# Minibinder design against a bacterial nucleotidyltransferase domain-containing protein

The site on this bacterial nucleotidyltransferase domain-containing protein mixes exposed leucine, methionine and proline with charged side chains and loop backbone. A binder has to cover the nonpolar patches while finding partners for the polar groups that it takes out of water.

Target sequence: MNAELLLNKIAAAFHKVKLDAVMIGNAAAALHGAPVTTLDIDFMIRKTASNLKKLKKLADELEAHILKPFYPISSLYRIMNEDMGIQLDFMTIIHGINSFESLNADAVQAEFNGYALKIASLEKIIRSKKALNRAKDRAVLELLEKTLYEIRKNKKKTAQPAQKRN

Starting binder, 81 residues: MLEEIDFEGMTAREALRELSRRFPPSDFTPEEIERIAASDDPERIKFALELLLIEIFTQFYRRGQGPEARRAFERIYERFE

Here is the predicted structure of the unmutated complex.
């Protein structure tokens, strides 16, 4: 399944279960035009009992399994279906991000299959990678900073993002 | 085997070191794991352990051994909470 078809399925499922989530990580960076690749799609959600129920409903909707490292509550949950190529990570705590509300405040929307997904700003994506500071995160920071610079430069010149200058 | 790991008496730091040795992560270098494990930051240790455990669960799930992995790691939950 290609990435667009996967995102269409995910967006429809989020809408059906009414999950409020913000995409972050390399998948979100790629949607901003950064030349990065990823196999995982990462989301932030609020730490609430309602969201835990919604994650279970989401796994059922995607015919997927839900994995968590700590019981009864984790800060990280994985929903996966190998046959469909689905692997989604949901986090309630992200280093460098103060809160879900702060991430959500400057998130942008992208439409997939007629449904919106919220995408973290590139600024917040960069902040989270700096705070986590793994070798793999450092390896892409220069690309992300350059992408952000080009986006900001084009906003000063036009109302549109810089995606067409490459 | 996963069931052969005795977590009784292990700190989160010790579990991070032992699990990363037995199941080398792709998301961290060995040097990064040791830096985190040696740190004075229990939240970073716990977060690294969560990432390691989710990757281990994923690998065991892919082998059809998800229920076995889950049962083995339930004992680690009780120790760190």
């Amino acid at each position: 399944m290609n990435a667009e078809l996967l995102l269409n399925k995910i967006a429809a499922a989020f809408h059906k279960v009414k999950l409020d989530a913000v995409m972050i990580g390399n998948a979100a960076a790629a949607l901003h035009g950064a030349p990065v690749t990823t196999l995982d799609i990462d989301f932030m959600i609020r730490k609430t009992a309602s969201n835990l129920k919604k994650l279970k409903k989401l796994a059922d909707e995607l015919e997927a399994h839900i994995l968590k490292p700590f019981y009864p509550i984790s800060s990280l949950y994985r929903i996966m279906n190998e046959d469909m190529g689905i692997q989604l990570d949901f986090m309630t705590i992200i280093h460098g991000i103060n809160s879900f509300e702060s991430l959500n405040a400057d998130a942008v929307q992208a439409e997939f299959n007629g449904y919106a997904l919220k995408i973290a700003s590139l600024e917040k994506i960069i902040r989270s990678k700096k705070a986590l500071n793994r070798a793999k995160d450092r390896a892409v920071l220069e690309l992300l900073e350059k992408t952000l610079y080009e986006i900001r430069k084009n906003k000063k010149k036009t109302a549109q993002p810089a995606q067409k200058r490459n | 085997m996963l069931e052969e790991i005795d977590f009784e008496g292990m700190t989160a730091r010790e579990a991070l070191r032992e699990l990363s040795r037995r199941f080398p992560p792709s998301d961290f270098t060995p040097e990064e794991i040791e830096r985190i494990a040696a740190s004075d930051d229990p939240e970073r240790i716990k977060f690294a352990l969560e990432l390691l455990l989710i990757e281990i669960f994923t690998q065991f799930y892919r082998r059809g051994q998800g229920p076995e992995a889950r049962r083995a790691f339930e004992r680690i939950y009780e120790r760190f909470e």

All structures and outcomes here were computed, with a model's assessment of the interface standing in for measured binding. Each variant was made from the best design so far, called the parent, and compared with it. Residues belong to the binder unless identified as the target's.

1. R44Y, E55A, R62Y and E81Y together gave far lower predicted affinity. In the parent, E55 and R62 on helix 3 formed salt bridges with target R78 and E82, while R44 and E81 only grazed the surface. Removing both charge pairs may have contributed, but the variant had no reliable pose in which to check this.

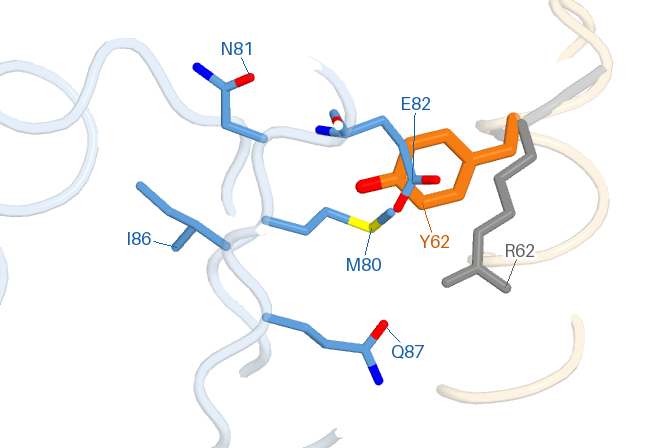
R62Y overlaid on the parent's pose near target M80, E82 and Q87, with the old side chain gray, the new one orange and target residues blue. Each close-up shows one of several predicted models, with close polar atoms joined by dashes; a bond that most other predictions lack is treated as absent in the text.

2. With D27N, K46R, L53V and E55S, predicted affinity was lower. Loop residue 27 traded salt bridges with target R134 and K136 for a hydrogen bond to the latter. On helix 3, S55 no longer reached target R78, and positions 46 and 53 lost their packing against target F70. Both electrostatics and nonpolar burial may have suffered.

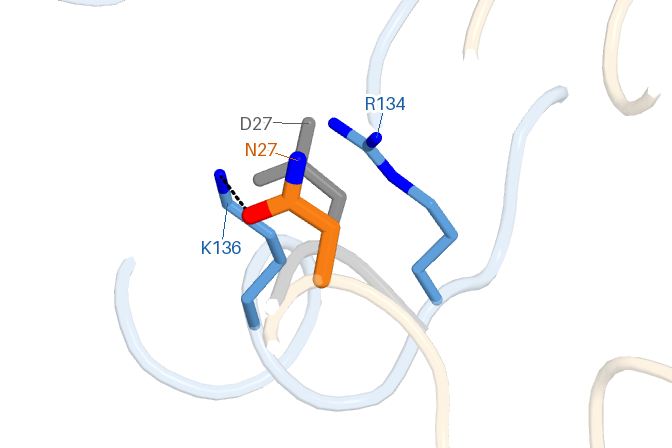
D27N beside target R134 and K136.

3. Combining E32Q, K46Q, I54A and F57S lowered predicted affinity sharply, and the complex could not be modelled with confidence. I54 and F57 had covered target L67 and K68, with I54 also reaching target L76 and R78. Alanine and serine would cover much less of that patch, though their effects were not isolated.

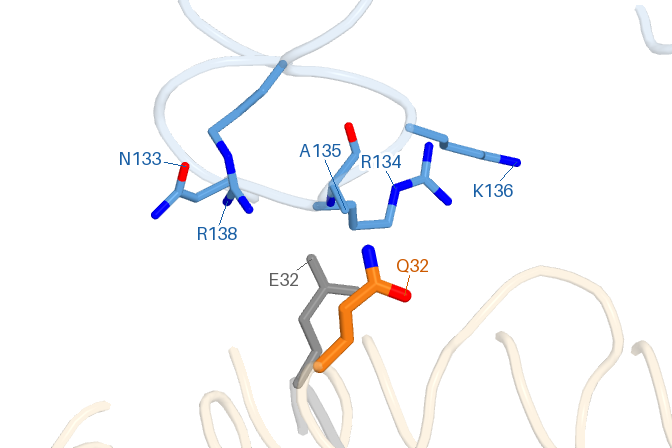
E32Q near target N133, R134 and A135.

4. E55W alone gave lower predicted affinity. The glutamate had paired with target R78, whereas tryptophan found no lasting partner. Other contacts shifted: I54 left target L67, and E50 gained a salt bridge with target K68. The bulky ring may have disturbed the seating of helix 3.

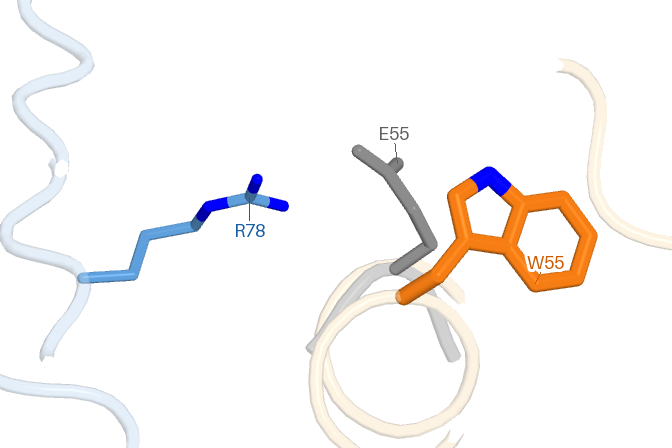
E55W beside target R78.

5. Y77L left predicted affinity about the same, and the parent was kept. On helix 4, leucine still lay against target P69 and F70 but gave up the tyrosine's contact with target Y71 and its hydrogen bond to the target K68 backbone. The bridge from E55 to target R78 also went, while I54 gained target P69. Nonpolar contact seemed sufficient at position 77.

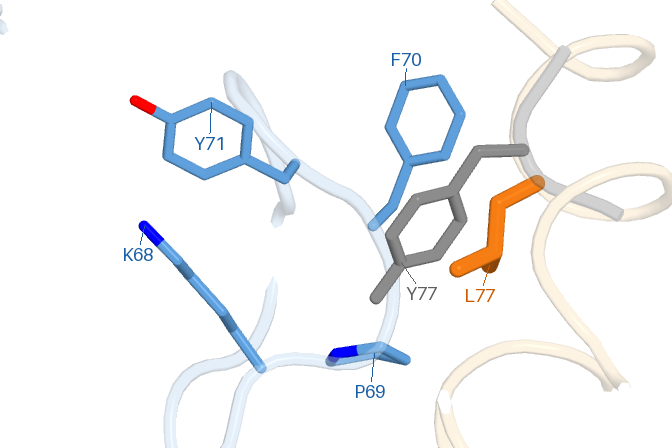
Y77L with target K68, P69, F70 and Y71.

6. The variant carrying D27Q, E50R, Y77E and E81H had lower predicted affinity. E77 paired with target K68 and R50 still hydrogen-bonded to target S75, but both positions stopped covering target P69 and F70. Q27 made only a hydrogen bond to target R134 in place of the aspartate's salt bridges. The new charge pair apparently did not offset the losses.

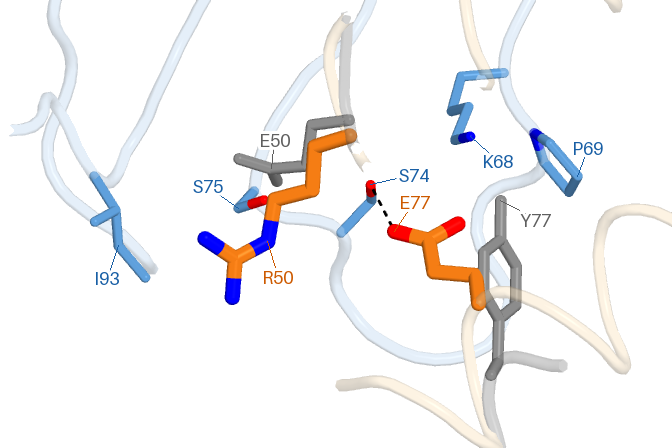
Y77E and E50R near target K68, P69 and S75, with the parent overlaid on the new pose.

7. D27A, F47I, F57W and R62E made predicted affinity much lower. No dependable pose emerged, so the cause was uncertain. In the parent's geometry, E62 would face the like charge of target E82, and A27 could not pair with target R134 or K136.

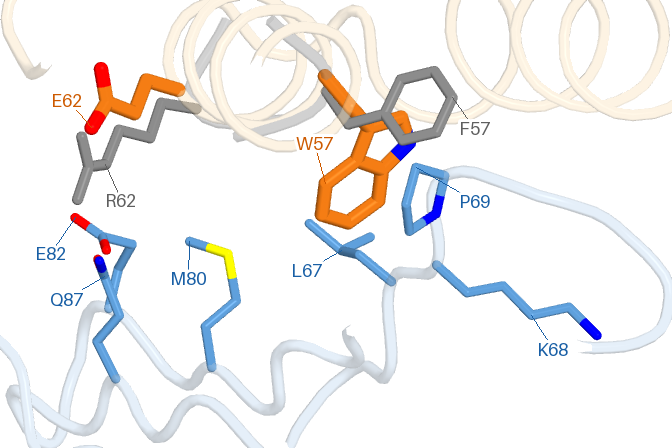
F57W and R62E overlaid on the parent's pose near target L67, K68, M80 and E82.

8. F47R by itself produced a large drop in predicted affinity and left the binder's placement unresolved. The phenylalanine on helix 3 had rested against target H95 and L132. A flexible, charged side chain was probably a poor substitute for a ring on this partly nonpolar surface.

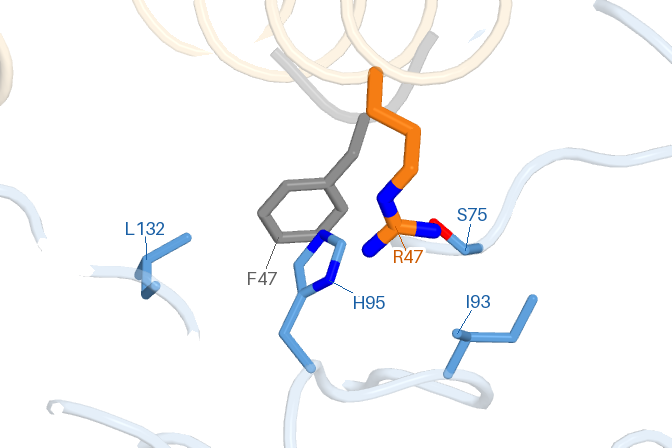
F47R among target I93, H95 and L132.

9. After E50N, predicted affinity was lower. The glutamate had hydrogen-bonded to both the backbone and side chain of target S75 and lain against target P69 and F70. The shorter, neutral asparagine only brushed target I73, S74 and S75, suggesting that reach, charge or both mattered at this loop.

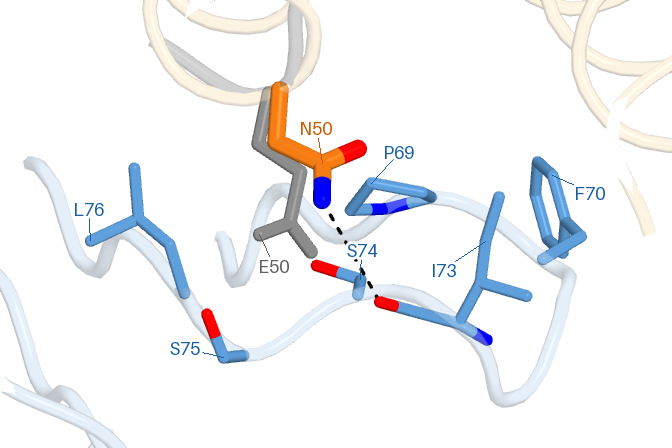
E50N with target P69, F70, S74 and S75.

10. F47Q lowered predicted affinity. Glutamine stayed against target H95 and added a hydrogen bond to it, but lost target L132, and E50 lost its bond to the target S75 backbone. A polar contact apparently could not replace the ring's broader packing.

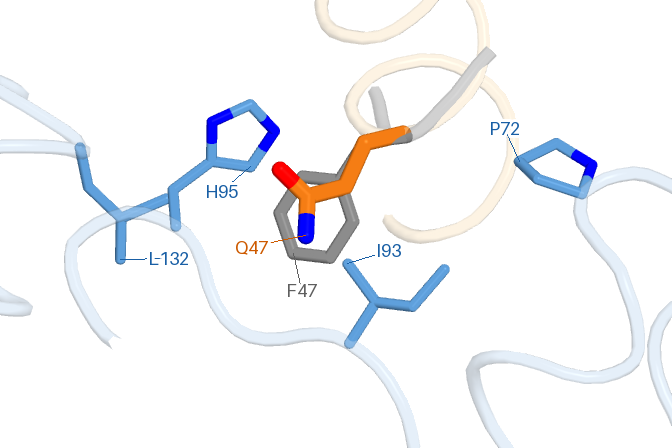
F47Q near target I93, H95 and L132.

11. For L53F, I54R, T58F and Y77L, predicted affinity was far lower, with no trustworthy pose. Y77L had been neutral alone, which pointed toward the helix 3 mutations. R54 would bring positive charge beside target R78, and F58 would replace the threonine's hydrogen bond to that arginine with a bulky ring.

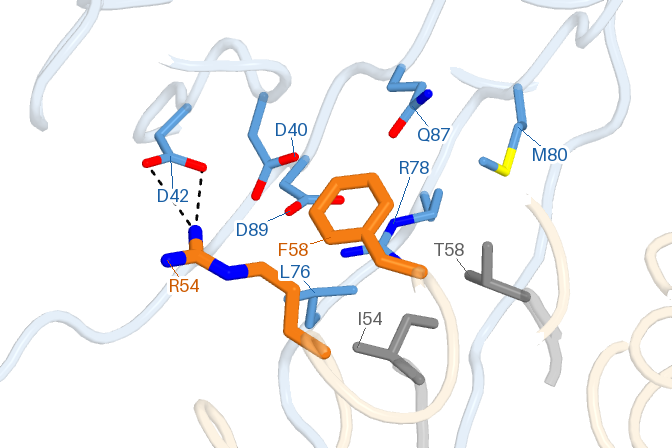
I54R and T58F near target L76, R78 and M80.

12. E32W, L51Y, T58L and R62K resulted in much lower predicted affinity. In the parent, E32 on helix 2 had hydrogen-bonded to the target A135 backbone, T58 to target R78, and R62 to target Q87. The mutations may have disrupted these bonds, but the modelled complex was too uncertain to tell.

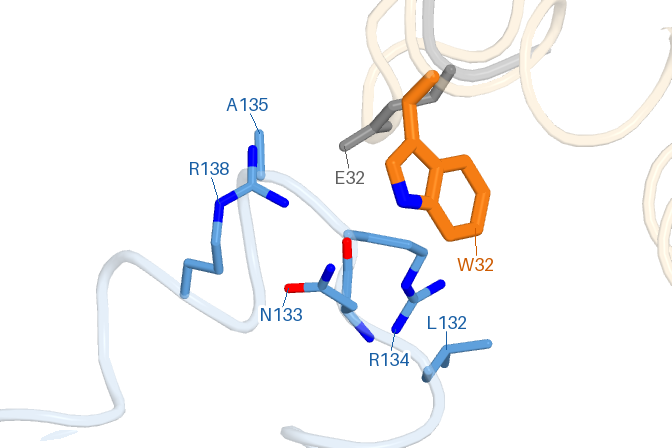
E32W overlaid on the parent's pose near target R134, A135 and R138.

13. With D27V, L49N, E50N and E55F, predicted affinity fell steeply and no reliable placement was found. The set removed the acids facing target R134, K136, S75 and R78, along with a leucine that touched target F70. E50N had cost less alone, so the other mutations probably added to the loss.

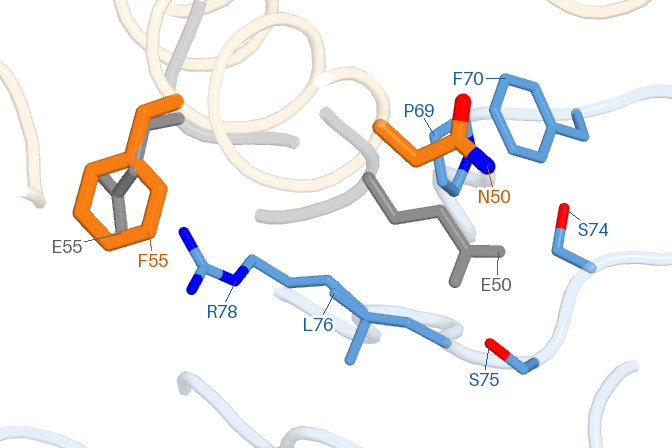
E50N and E55F overlaid on the parent's pose near target F70, S75 and R78.

14. F47Y, E50D, R62Q and Y77F gave lower predicted affinity. Y47 preserved the ring's contacts with target H95 and L132, while F77 shifted to target K68 and I73. D50 paired with target K68 but lost target S75, and Q62 touched target E82 without the former salt bridge or bond to target Q87. These polar losses were plausible causes.

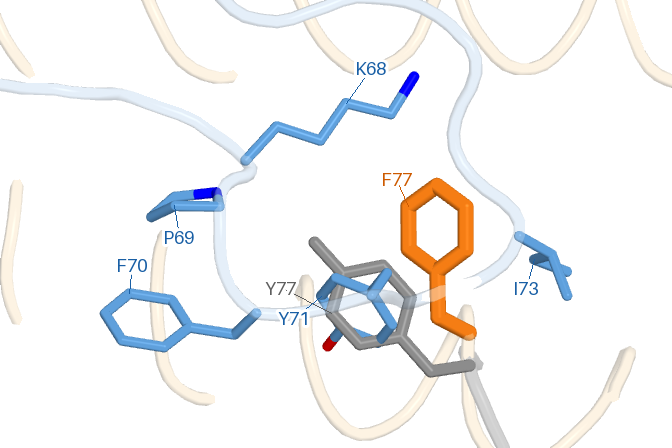
Y77F with target K68, P69, Y71 and I73.

15. The single mutation T58Y made predicted affinity far lower. Threonine had hydrogen-bonded to target R78 while fitting against target M80. There was no credible pose to inspect, but tyrosine was probably too large for the space between helix 3 and the target strand.

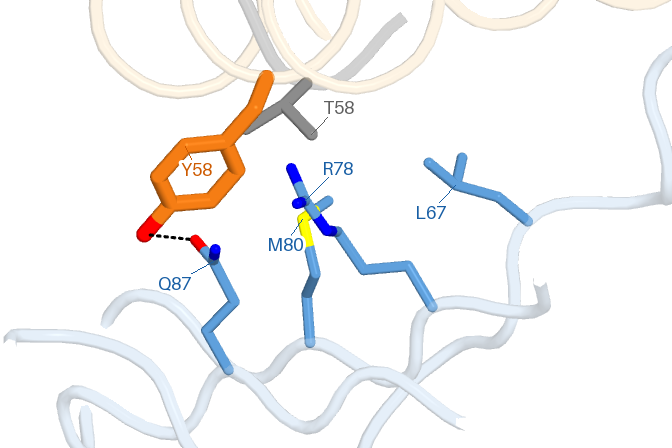
T58Y near target L67, R78 and M80.

16. E32D gave far higher predicted affinity, and this variant became the parent. Aspartate kept the glutamate's packing against target R134 and its bond to the target A135 backbone. Elsewhere, D41 gained a hydrogen bond to target H95, and R44 met target L132 and bonded to its backbone, while E55 lost target R78 and Y77 lost target P69. Making the same contacts with one less methylene may have let the neighbouring binder surface settle closer.

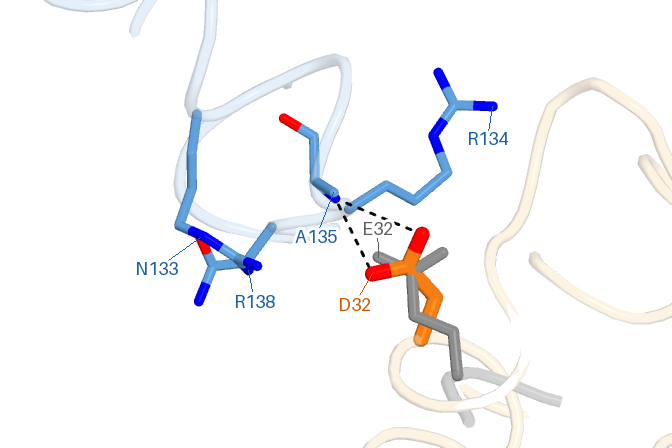
E32D beside target N133, R134, A135 and R138.

17. Adding L2I, K46F, I54T and F57H made predicted affinity higher, and all four were carried forward with D32. T54 stayed against target L76 and R78, left target L67 and hydrogen-bonded to target K68. H57 kept the phenylalanine's contacts with target L67 and K68, while positions 2 and 46 had no stable contact before or after. R70 gained bonds to the backbone of target I66 and L67, and E81 reached target P72. The added hydrogen bonds may explain the gain, though no mutation could be credited individually.

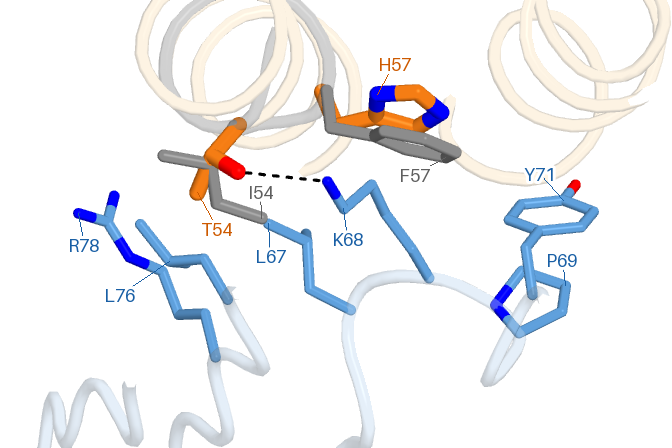
I54T and F57H with target L67, K68, L76 and R78.

18. D27E, E43M, R70F and F80Y lowered predicted affinity. Phenylalanine at binder position 70 still touched target P69 but could not donate the arginine's hydrogen bonds to the backbone of target I66 and L67. T54 and Y77 also lost their bonds to target K68. E27 added a salt bridge with target R134 but approached the like charge of target D40, and positions 43 and 80 remained marginal. Both the lost bonds and the repulsion may have contributed.

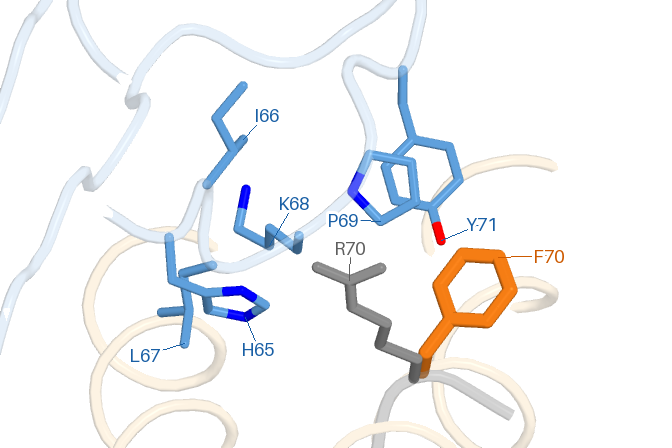
R70F near target I66, L67 and P69.

The best design was variant 17, which carried L2I, E32D, K46F, I54T and F57H. Its interface was modelled with confidence, and its predicted affinity was far higher than that of the start.

Final sequence: MIEEIDFEGMTAREALRELSRRFPPSDFTPEDIERIAASDDPERIFFALELLLTEIHTQFYRRGQGPEARRAFERIYERFE

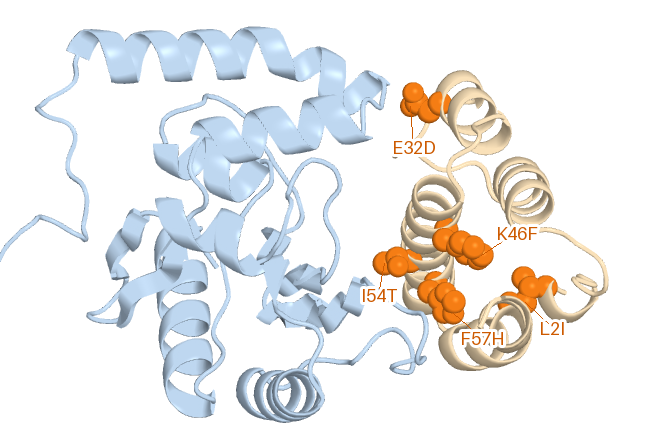
The final complex, with the target pale blue, the binder pale orange and side chains that differ from the start as orange spheres.

The predictions favored an interface built along helix 3, with the clearest evidence at positions tested singly. Position 47 did better with phenylalanine than with a polar or charged side chain against target H95 and L132. Position 50 preferred glutamate to asparagine at the target S75 loop, and position 58 preferred compact threonine to tyrosine beside target R78 and M80. On helix 2, the largest gain came from a short acid at position 32, next to target R134 and A135.

Combined mutations gave weaker support for D27 near target K136, R62 at target E82 and Q87, T54 and H57 around target K68, and R70 as a donor to the target backbone. Position 77 accepted leucine, and the E55 salt bridge was dispensable, although tryptophan there was unfavorable. Overall, the predictions favored modest changes of length and polarity that preserved packing, and disfavored bulk at 58, loss of the ring at 47 and removal of several charged contacts at once.